The starting design was a 118-residue nanobody aimed at the molybdopterin synthase sulfur carrier subunit of core chlorophytes. All structures and outcomes here were computed, not measured by experiment.

Target sequence: MVDVTVLFFARSRELSGTSEARISLQPGSTTKTLMQQLLSQYPQLEELQGNFVFSLNQEYLGVDEEQQLKSGDEVAVIPPISGG

Starting nanobody: QVKLEESGGGLVQAGGSLRLSCAASGSTSSLVEIGWFRQAPGKEREFVADIMIINGITYYADSVKGRFTIYRDNYKNTVYLQMNSLKPEDTAVYYCNARGLSRALDYWGQGTQVTVSS

In silico complex, binder last:
Amino acid sequence: MVDVTVLFFARSRELSGTSEARISLQPGSTTKTLMQQLLSQYPQLEELQGNFVFSLNQEYLGVDEEQQLKSGDEVAVIPPISGG
Amino acid sequence: QVKLEESGGGLVQAGGSLRLSCAASGSTSSLVEIGWFRQAPGKEREFVADIMIINGITYYADSVKGRFTIYRDNYKNTVYLQMNSLKPEDTAVYYCNARGLSRALDYWGQGTQVTVSS
Repeated sequence: MVDVTVLFFARSRELSGTSEARISLQPGSTTKTLMQQLLSQYPQLEELQGNFVFSLNQEYLGVDEEQQLKSGDEVAVIPPISGG
Repeated sequence: QVKLEESGGGLVQAGGSLRLSCAASGSTSSLVEIGWFRQAPGKEREFVADIMIINGITYYADSVKGRFTIYRDNYKNTVYLQMNSLKPEDTAVYYCNARGLSRALDYWGQGTQVTVSS
């Protein structure tokens, strides 16, 4: 199992009801696998689907960027910053 | 390190107003969110309001919506909580909290007492 810490900010904190969560994933899981698990566990995050951004270990990921996860990784869920 | 200093608490009658301040100093470029929590005697600490640093978007607990306004001074690392139409239920120690993109970047002030008399 791969255990990651997920940090929720702003609207994602409100929708999830927590500032952080410990999430266990199968080996080989990626940031896209994590996105699917978060939407399953916190269905209200669907309001933000396709519009929130991840940071992995304090590095923002691009819209299509996928990274492999390892135990101890920290992933921040950041809702849309600009409307623009 | 980041240091948070709260001010502006005090005693006020129901229906009155107070403005809390949270001044952040130190390595503040690491921060992405600043906000307020409160804790009444015998209760768990609860979320009040926060503001995202980069774009100014705000969020409020339902119990304070329409009465409290959080805002930031763009030239200072200072966040304000304007509290209007105060009720005895708002009596609590108010804590400033600032967060970055890691669990290690989570800072709290020492708190400021707000007491609303009926």

Residues are numbered sequentially along each chain, not by an antibody scheme. The binder's three CDR loops surrounded the target loop carrying F9 and A10. In CDR1, V32 and E33 rested on target F9, and E33 joined D50 of CDR2 in salt bridges to target R13. CDR2 also reached target A10, R11 and I81, while CDR3 extended to target Q58, Y60, E74 and E20.

## Candidate 1: R99S

Binder R99, in CDR3, packed on target F9 and hydrogen-bonded to the backbone of F8 and S19, though it lay near the like charge of R13. With serine there, computed binding fell sharply, and no reliable bound arrangement emerged. Serine is probably too short to reach those backbone groups, a loss that seems to outweigh any relief of repulsion.

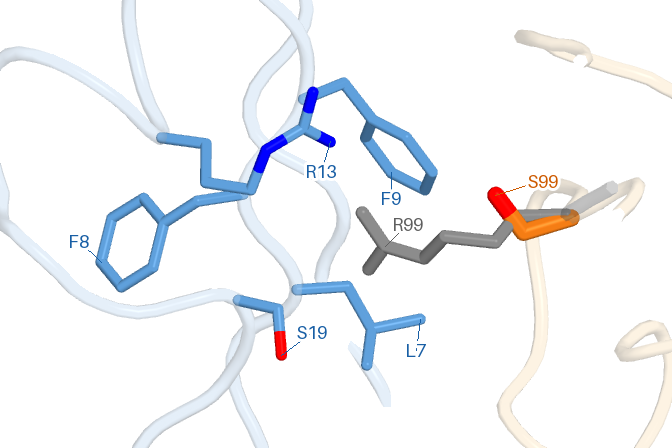
R99S beside target F8, F9, R13 and S19, with the old side chain gray, the new one orange and target residues blue. Only one of the repeated predictions is pictured each time, with dashes for its possible hydrogen bonds; only those that persist from model to model count as bonds in the text.

## Candidate 2: S30K/Y59N

Binder S30, in CDR1, had no lasting contact, while Y59, in CDR2, lay against target A10 and R11. The pair scored above the start and became the best design so far. K30 formed a salt bridge with target E59, packed on Q58 and hydrogen-bonded to its backbone, and binder N59 stayed on A10. A long, positive side chain plausibly suits that acidic loop, although neither swap was tested alone.

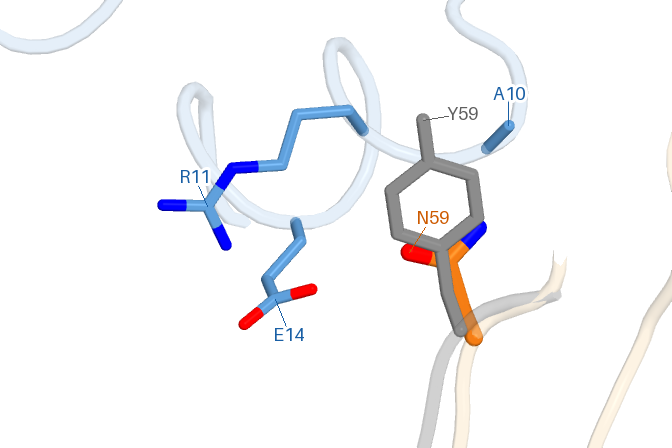
Y59N near target A10, R11 and E14.

## Candidate 3: M52F/R103D

Binder M52, in CDR2, packed on target A10 and P79. R103, in CDR3, touched target T5, formed a salt bridge with E20 and hydrogen-bonded through its backbone to E74. The candidate came out far behind in the prediction, without a dependable docked structure. Aspartate may have been repelled by the two glutamates, or the rigid phenyl ring may have fitted poorly.

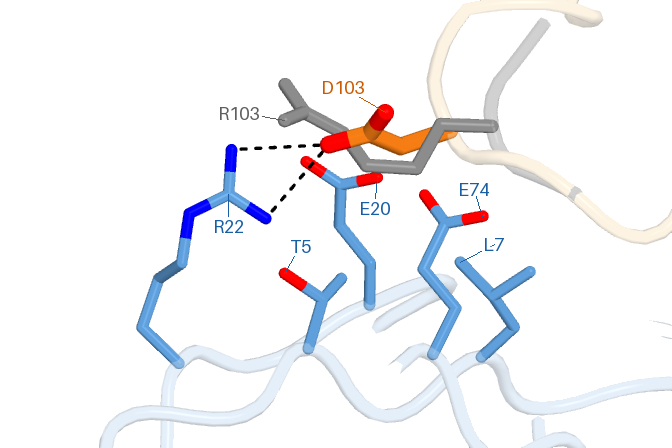
R103D among target T5, L7, E20 and E74.

## Candidate 4: I57E/R99Y

Binder I57, in CDR2, rested on the target's terminal G84, and R99 still held the backbone of target F8 and S19. Together these swaps were expected to hurt. E57 gained a hydrogen bond to the backbone of target R11, and Y99 packed on F9 but made neither of arginine's backbone bonds. As with serine, losing those bonds is a likely cost, though E57 may have contributed.

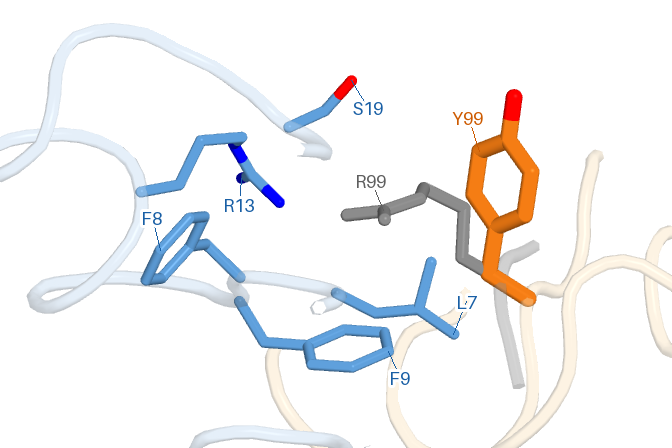
R99Y beside target F8, F9, R13 and S19.

## Candidate 5: L101F

Binder L101, in CDR3, sat against target S55, Q58 and Y60. Phenylalanine scored far below the best design so far. It touched the same residues, while binder R103 left target T5 and approached the like charge of R22. The larger ring may have displaced the loop, but the contacts alone do not explain so large a drop.

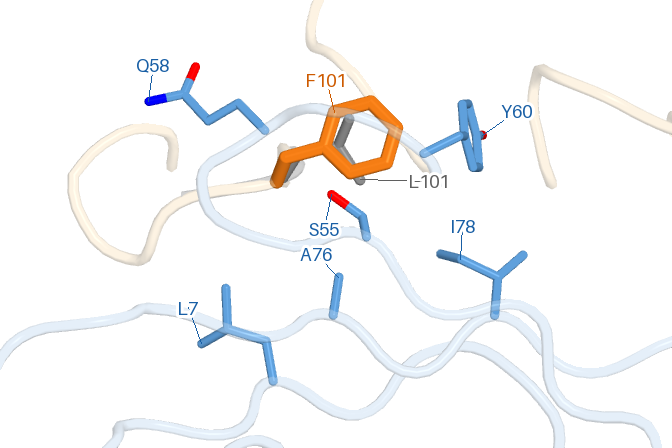
L101F against target S55, Q58 and Y60.

## Candidate 6: I54R

Binder I54, in CDR2, only grazed target I81. Arginine was predicted to be harmless but no improvement, so isoleucine stayed. R54 packed on target Y60, suggesting room for a long side chain whose charge could remain in water.

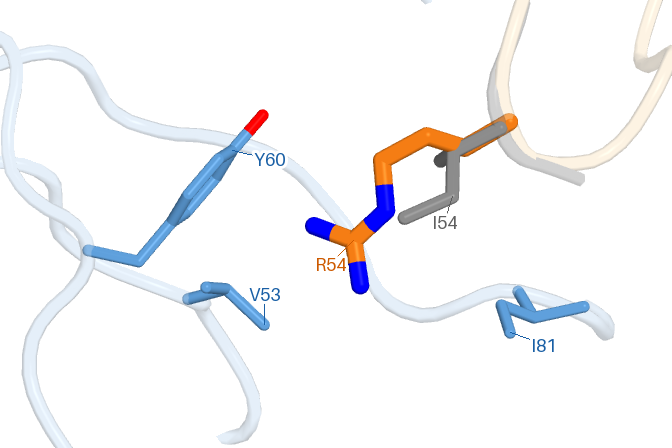
I54R near target V53, Y60 and I81.

## Candidate 7: I57G

This swap removed the side chain of binder I57, which lay on target G84. Computed binding went up, and the candidate became the best design so far. G57 merely brushed target I81, and binder K30 stopped packing on Q58. No new contact accounts for the gain; glycine may have eased crowding near the target's tail or let CDR2 bend more comfortably.

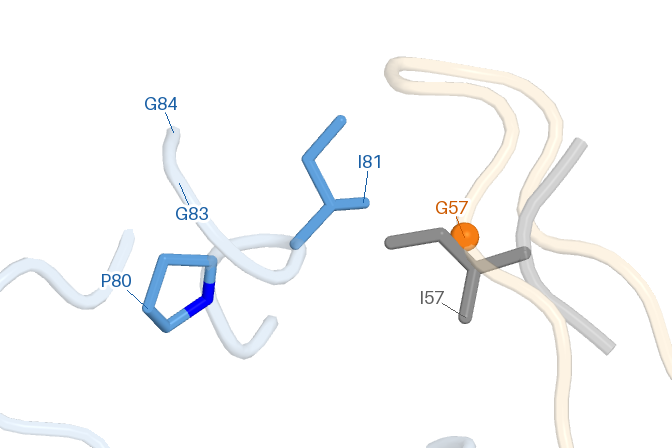
I57G beside target P80, I81, G83 and G84.

## Candidate 8: L105Y

Binder L105, in CDR3, made only glancing contact with target Q58. Tyrosine came out behind in the prediction. It packed on Q58 and hydrogen-bonded to it, but binder K30 lost its salt bridge to target E59. The added contact may have come at the price of disturbing its neighbours.

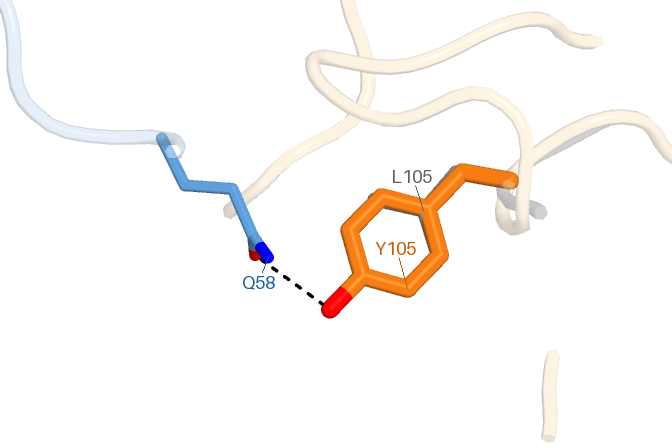
L105Y next to target Q58.

## Candidate 9: K30N/L31Y

Binder K30 bonded to the backbone of target Q58 and paired with E59, whereas neighbouring L31 had no persistent contact. The double swap scored below the best design so far. N30 hydrogen-bonded to Q58 but could not form a salt bridge, and Y31 found no partner. Loss of lysine's charge and reach is a plausible cause, though tyrosine could also have altered CDR1.

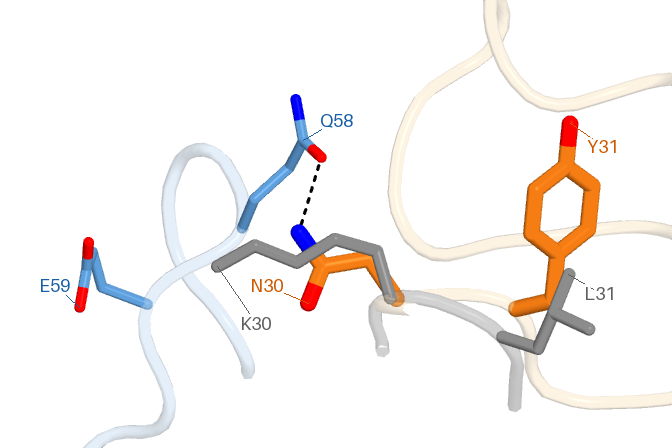
K30N/L31Y near target Q58 and E59.

## Candidate 10: M52L/R103P

Binder M52 still lay on target A10 and P79, and R103 still engaged T5, E20 and E74. This combination was predicted to be helpful and became the best design so far. L52 added target I78 to methionine's contacts, while P103 gave up the polar bonds and packed on L7 and E74. Binder F47, D50 and R99 also gained packing on target E14, A10 and S19, respectively.

Leucine may fill the nonpolar patch better, and proline may steady CDR3. Their shares cannot be separated, but the salt bridge to target E20 was dispensable in this combination.

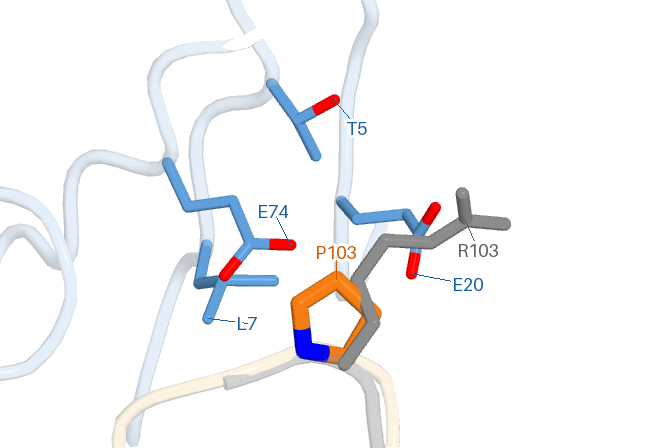
R103P among target T5, L7, E20 and E74.

## Candidate 11: N55K/S102Y

Binder N55, in CDR2, packed on target I81, and S102, in CDR3, touched Q58 and hydrogen-bonded to E74. These swaps were expected to hurt badly, and the prediction settled on no trustworthy complex. Both put a much larger residue where a small polar one had fitted, so crowding at either site is possible.

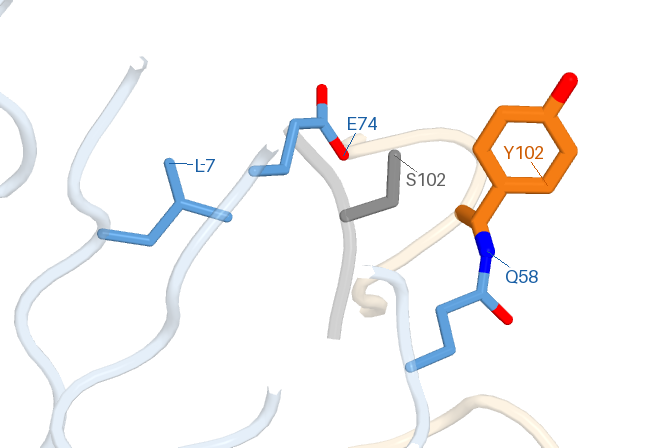
S102Y near target L7, Q58 and E74.

## Candidate 12: G100P/L105K

In the binder's CDR3, G100 lightly touched target L7 and F9, and L105 skimmed Q58. Computed binding dropped steeply. P100 only brushed F9, K105 made no lasting contact, and binder S102 lost its hydrogen bond to target E74. Proline's restricted backbone may have reshaped the loop, though removing leucine may have mattered as well.

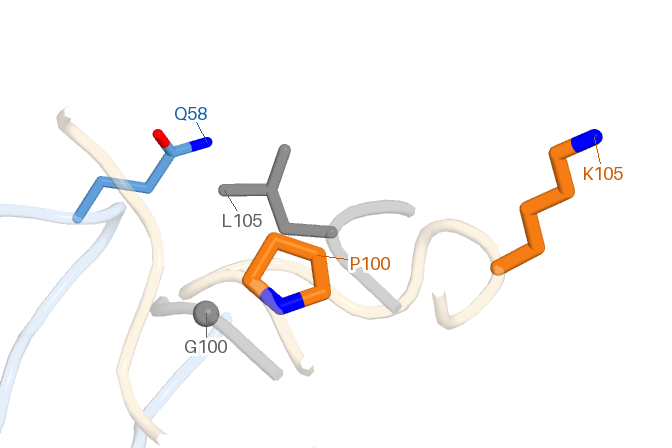
G100P/L105K with target Q58.

## Candidate 13: I54T

By now binder I54 packed on target V53, Y60 and I78. Threonine scored about level with the best design so far and was not adopted. It scarcely reached Y60 and I78, and the salt bridge from binder K30 to target E59 disappeared. Together with the arginine result, this suggested a tolerant position, and it showed that losing that bridge need not lower the score.

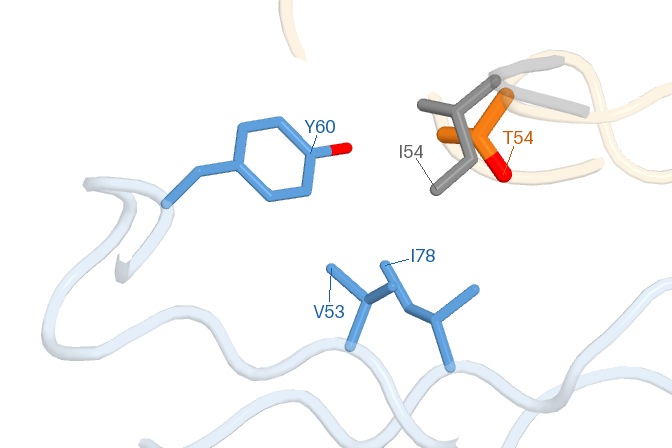
I54T beside target V53, Y60 and I78.

## Candidate 14: V32T/L52E

Binder V32 packed on target F9 and I78, and L52 covered A10, I78 and P79. The pair was predicted to be very harmful. T32 kept only faint contact with F9 and Y60, and E52 with A10, while binder K30 lost its bonds to Q58 and E59. Placing a hydroxyl and a carboxylate against nonpolar groups probably cost hydration with little in return.

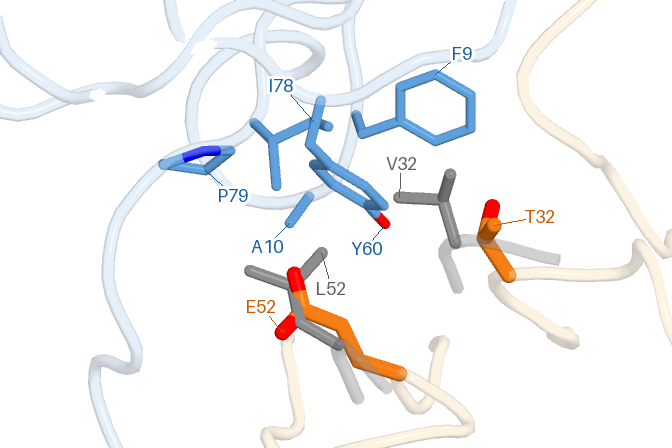
V32T/L52E around target F9, A10, Y60, I78 and P79.

## Candidate 15: K30T/S102I

Binder K30 held target Q58 and E59, while S102 touched Q58 and bonded to E74. The candidate finished far behind in the prediction. Neither new residue kept a stable contact. Threonine lacks lysine's length and charge, and isoleucine lacks serine's hydroxyl, so both likely weakened the grip around target Q58.

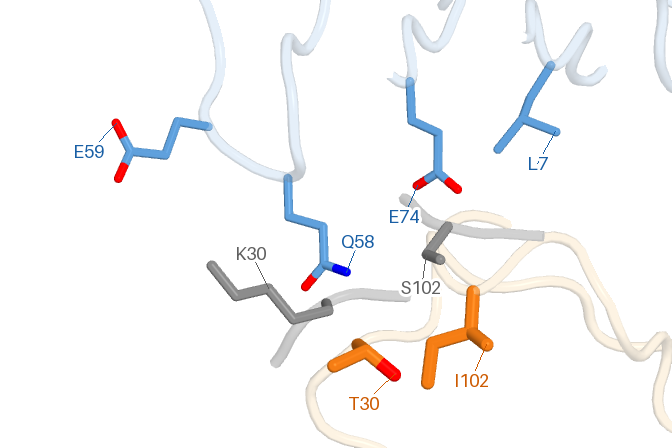
K30T/S102I near target Q58, E59 and E74.

## Candidate 16: S102T

Here binder S102, with its contacts to target Q58 and E74, was changed alone. Computed binding was essentially unchanged, and serine was retained. Threonine preserved both the packing and the hydrogen bond. Set beside the tyrosine and isoleucine candidates, this suggests that a small side chain bearing a hydroxyl suits the site.

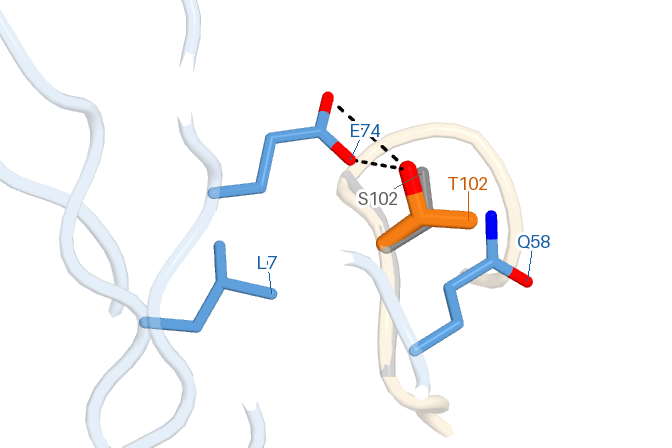
S102T near target L7, Q58 and E74.

## Candidate 17: N55D/N59Y

Binder N55 rested on target I81, and binder N59, now touching both A10 and R11, was returned to tyrosine. The result scored far below the best design so far. Both new residues kept those contacts, but the packing that binder F47, D50 and R99 had gained in candidate 10 vanished. A charge beside nonpolar I81, or tyrosine's bulk, may have shifted the binder.

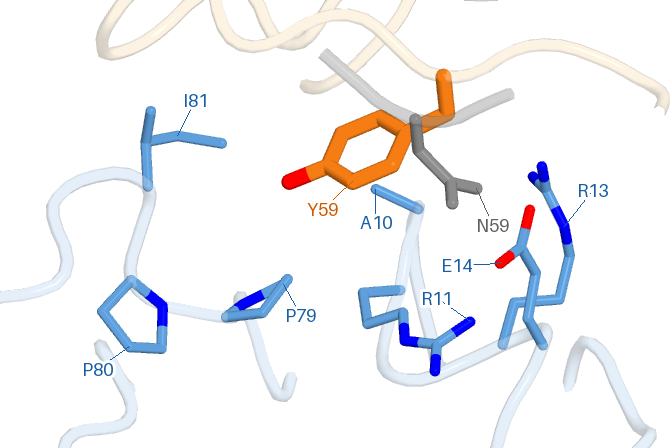
N59Y near target A10, R11, R13 and E14.

## Candidate 18: K30R/N55D

Binder K30 engaged target Q58 and E59, and N55 lay on I81. Computed binding went down by a wide margin. R30 held Q58 but made no salt bridge, D55 added a hydrogen bond to the backbone of I81, and binder L52 lost target P79. Both candidates containing D55 fared poorly, which casts suspicion on that charge without isolating it.

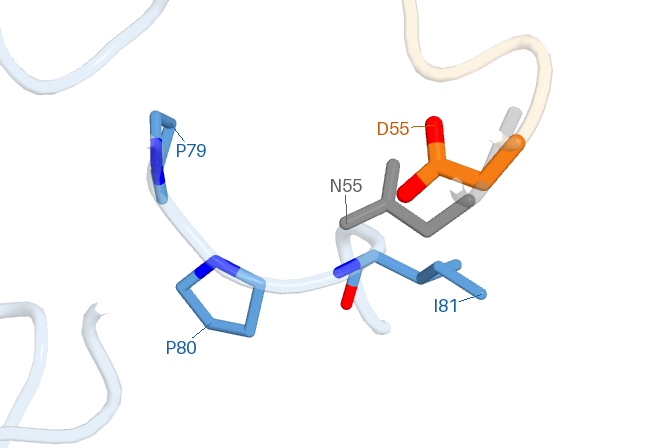
N55D beside target P79, P80 and I81.

## Candidate 19: L105V

Binder L105, barely in reach of target Q58, was shortened to valine. This was expected to hurt severely. V105 had no steady contact, binder K30 lost its bonds to target Q58 and E59, and L101 left target S55. Since every candidate replacing this leucine fell behind, it may support the shape of the binding loops more than it touches the target.

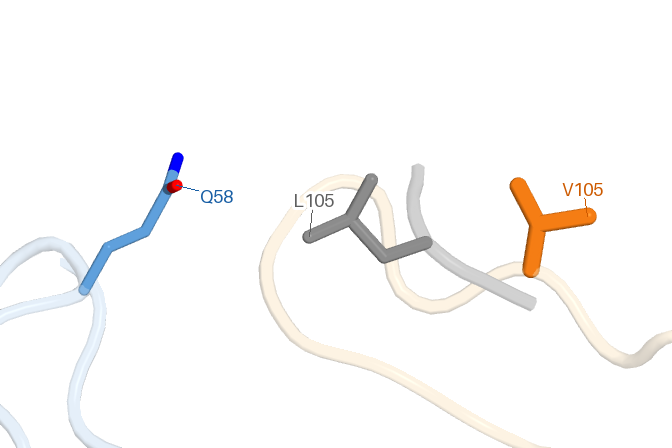
L105V next to target Q58.

## What the target favors

The best design overall was candidate 10, carrying S30K/M52L/I57G/Y59N/R103P. It scored far above the start, and its interface was predicted with confidence.

Final nanobody: QVKLEESGGGLVQAGGSLRLSCAASGSTSKLVEIGWFRQAPGKEREFVADILIINGGTNYADSVKGRFTIYRDNYKNTVYLQMNSLKPEDTAVYYCNARGLSPALDYWGQGTQVTVSS

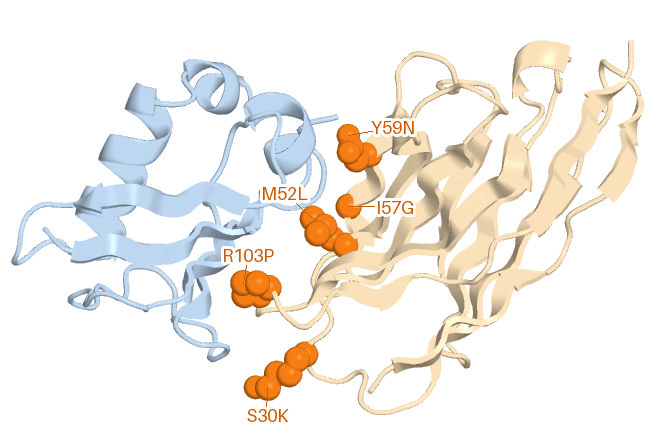
The whole final complex, with the target pale blue, the binder pale orange and side chains differing from the start as orange spheres.

The predictions favored a nonpolar centre, with binder V32 and L52 covering target F9, A10, I78 and P79, and leucine rather than phenylalanine at 101 against target S55, Q58 and Y60. Around it they favored arginine at binder 99 for the backbone of target F8 and S19, lysine at 30 for target Q58 and E59, and serine or threonine at 102 for target E74. Binder E33 and D50 paired with target R13 in both the starting and final designs, but were never varied.

Glycine at binder 57 and leucine at 105 were preferred despite making little contact, while 54 tolerated varied side chains. Asparagine at 59 and proline at 103 belonged to favored pairs, with their individual effects unresolved. The predictions argued against polar groups in the nonpolar centre and, on evidence also drawn from paired swaps, against charge at binder 55, acid at 103, proline at 100 and bulk at 52 or 102.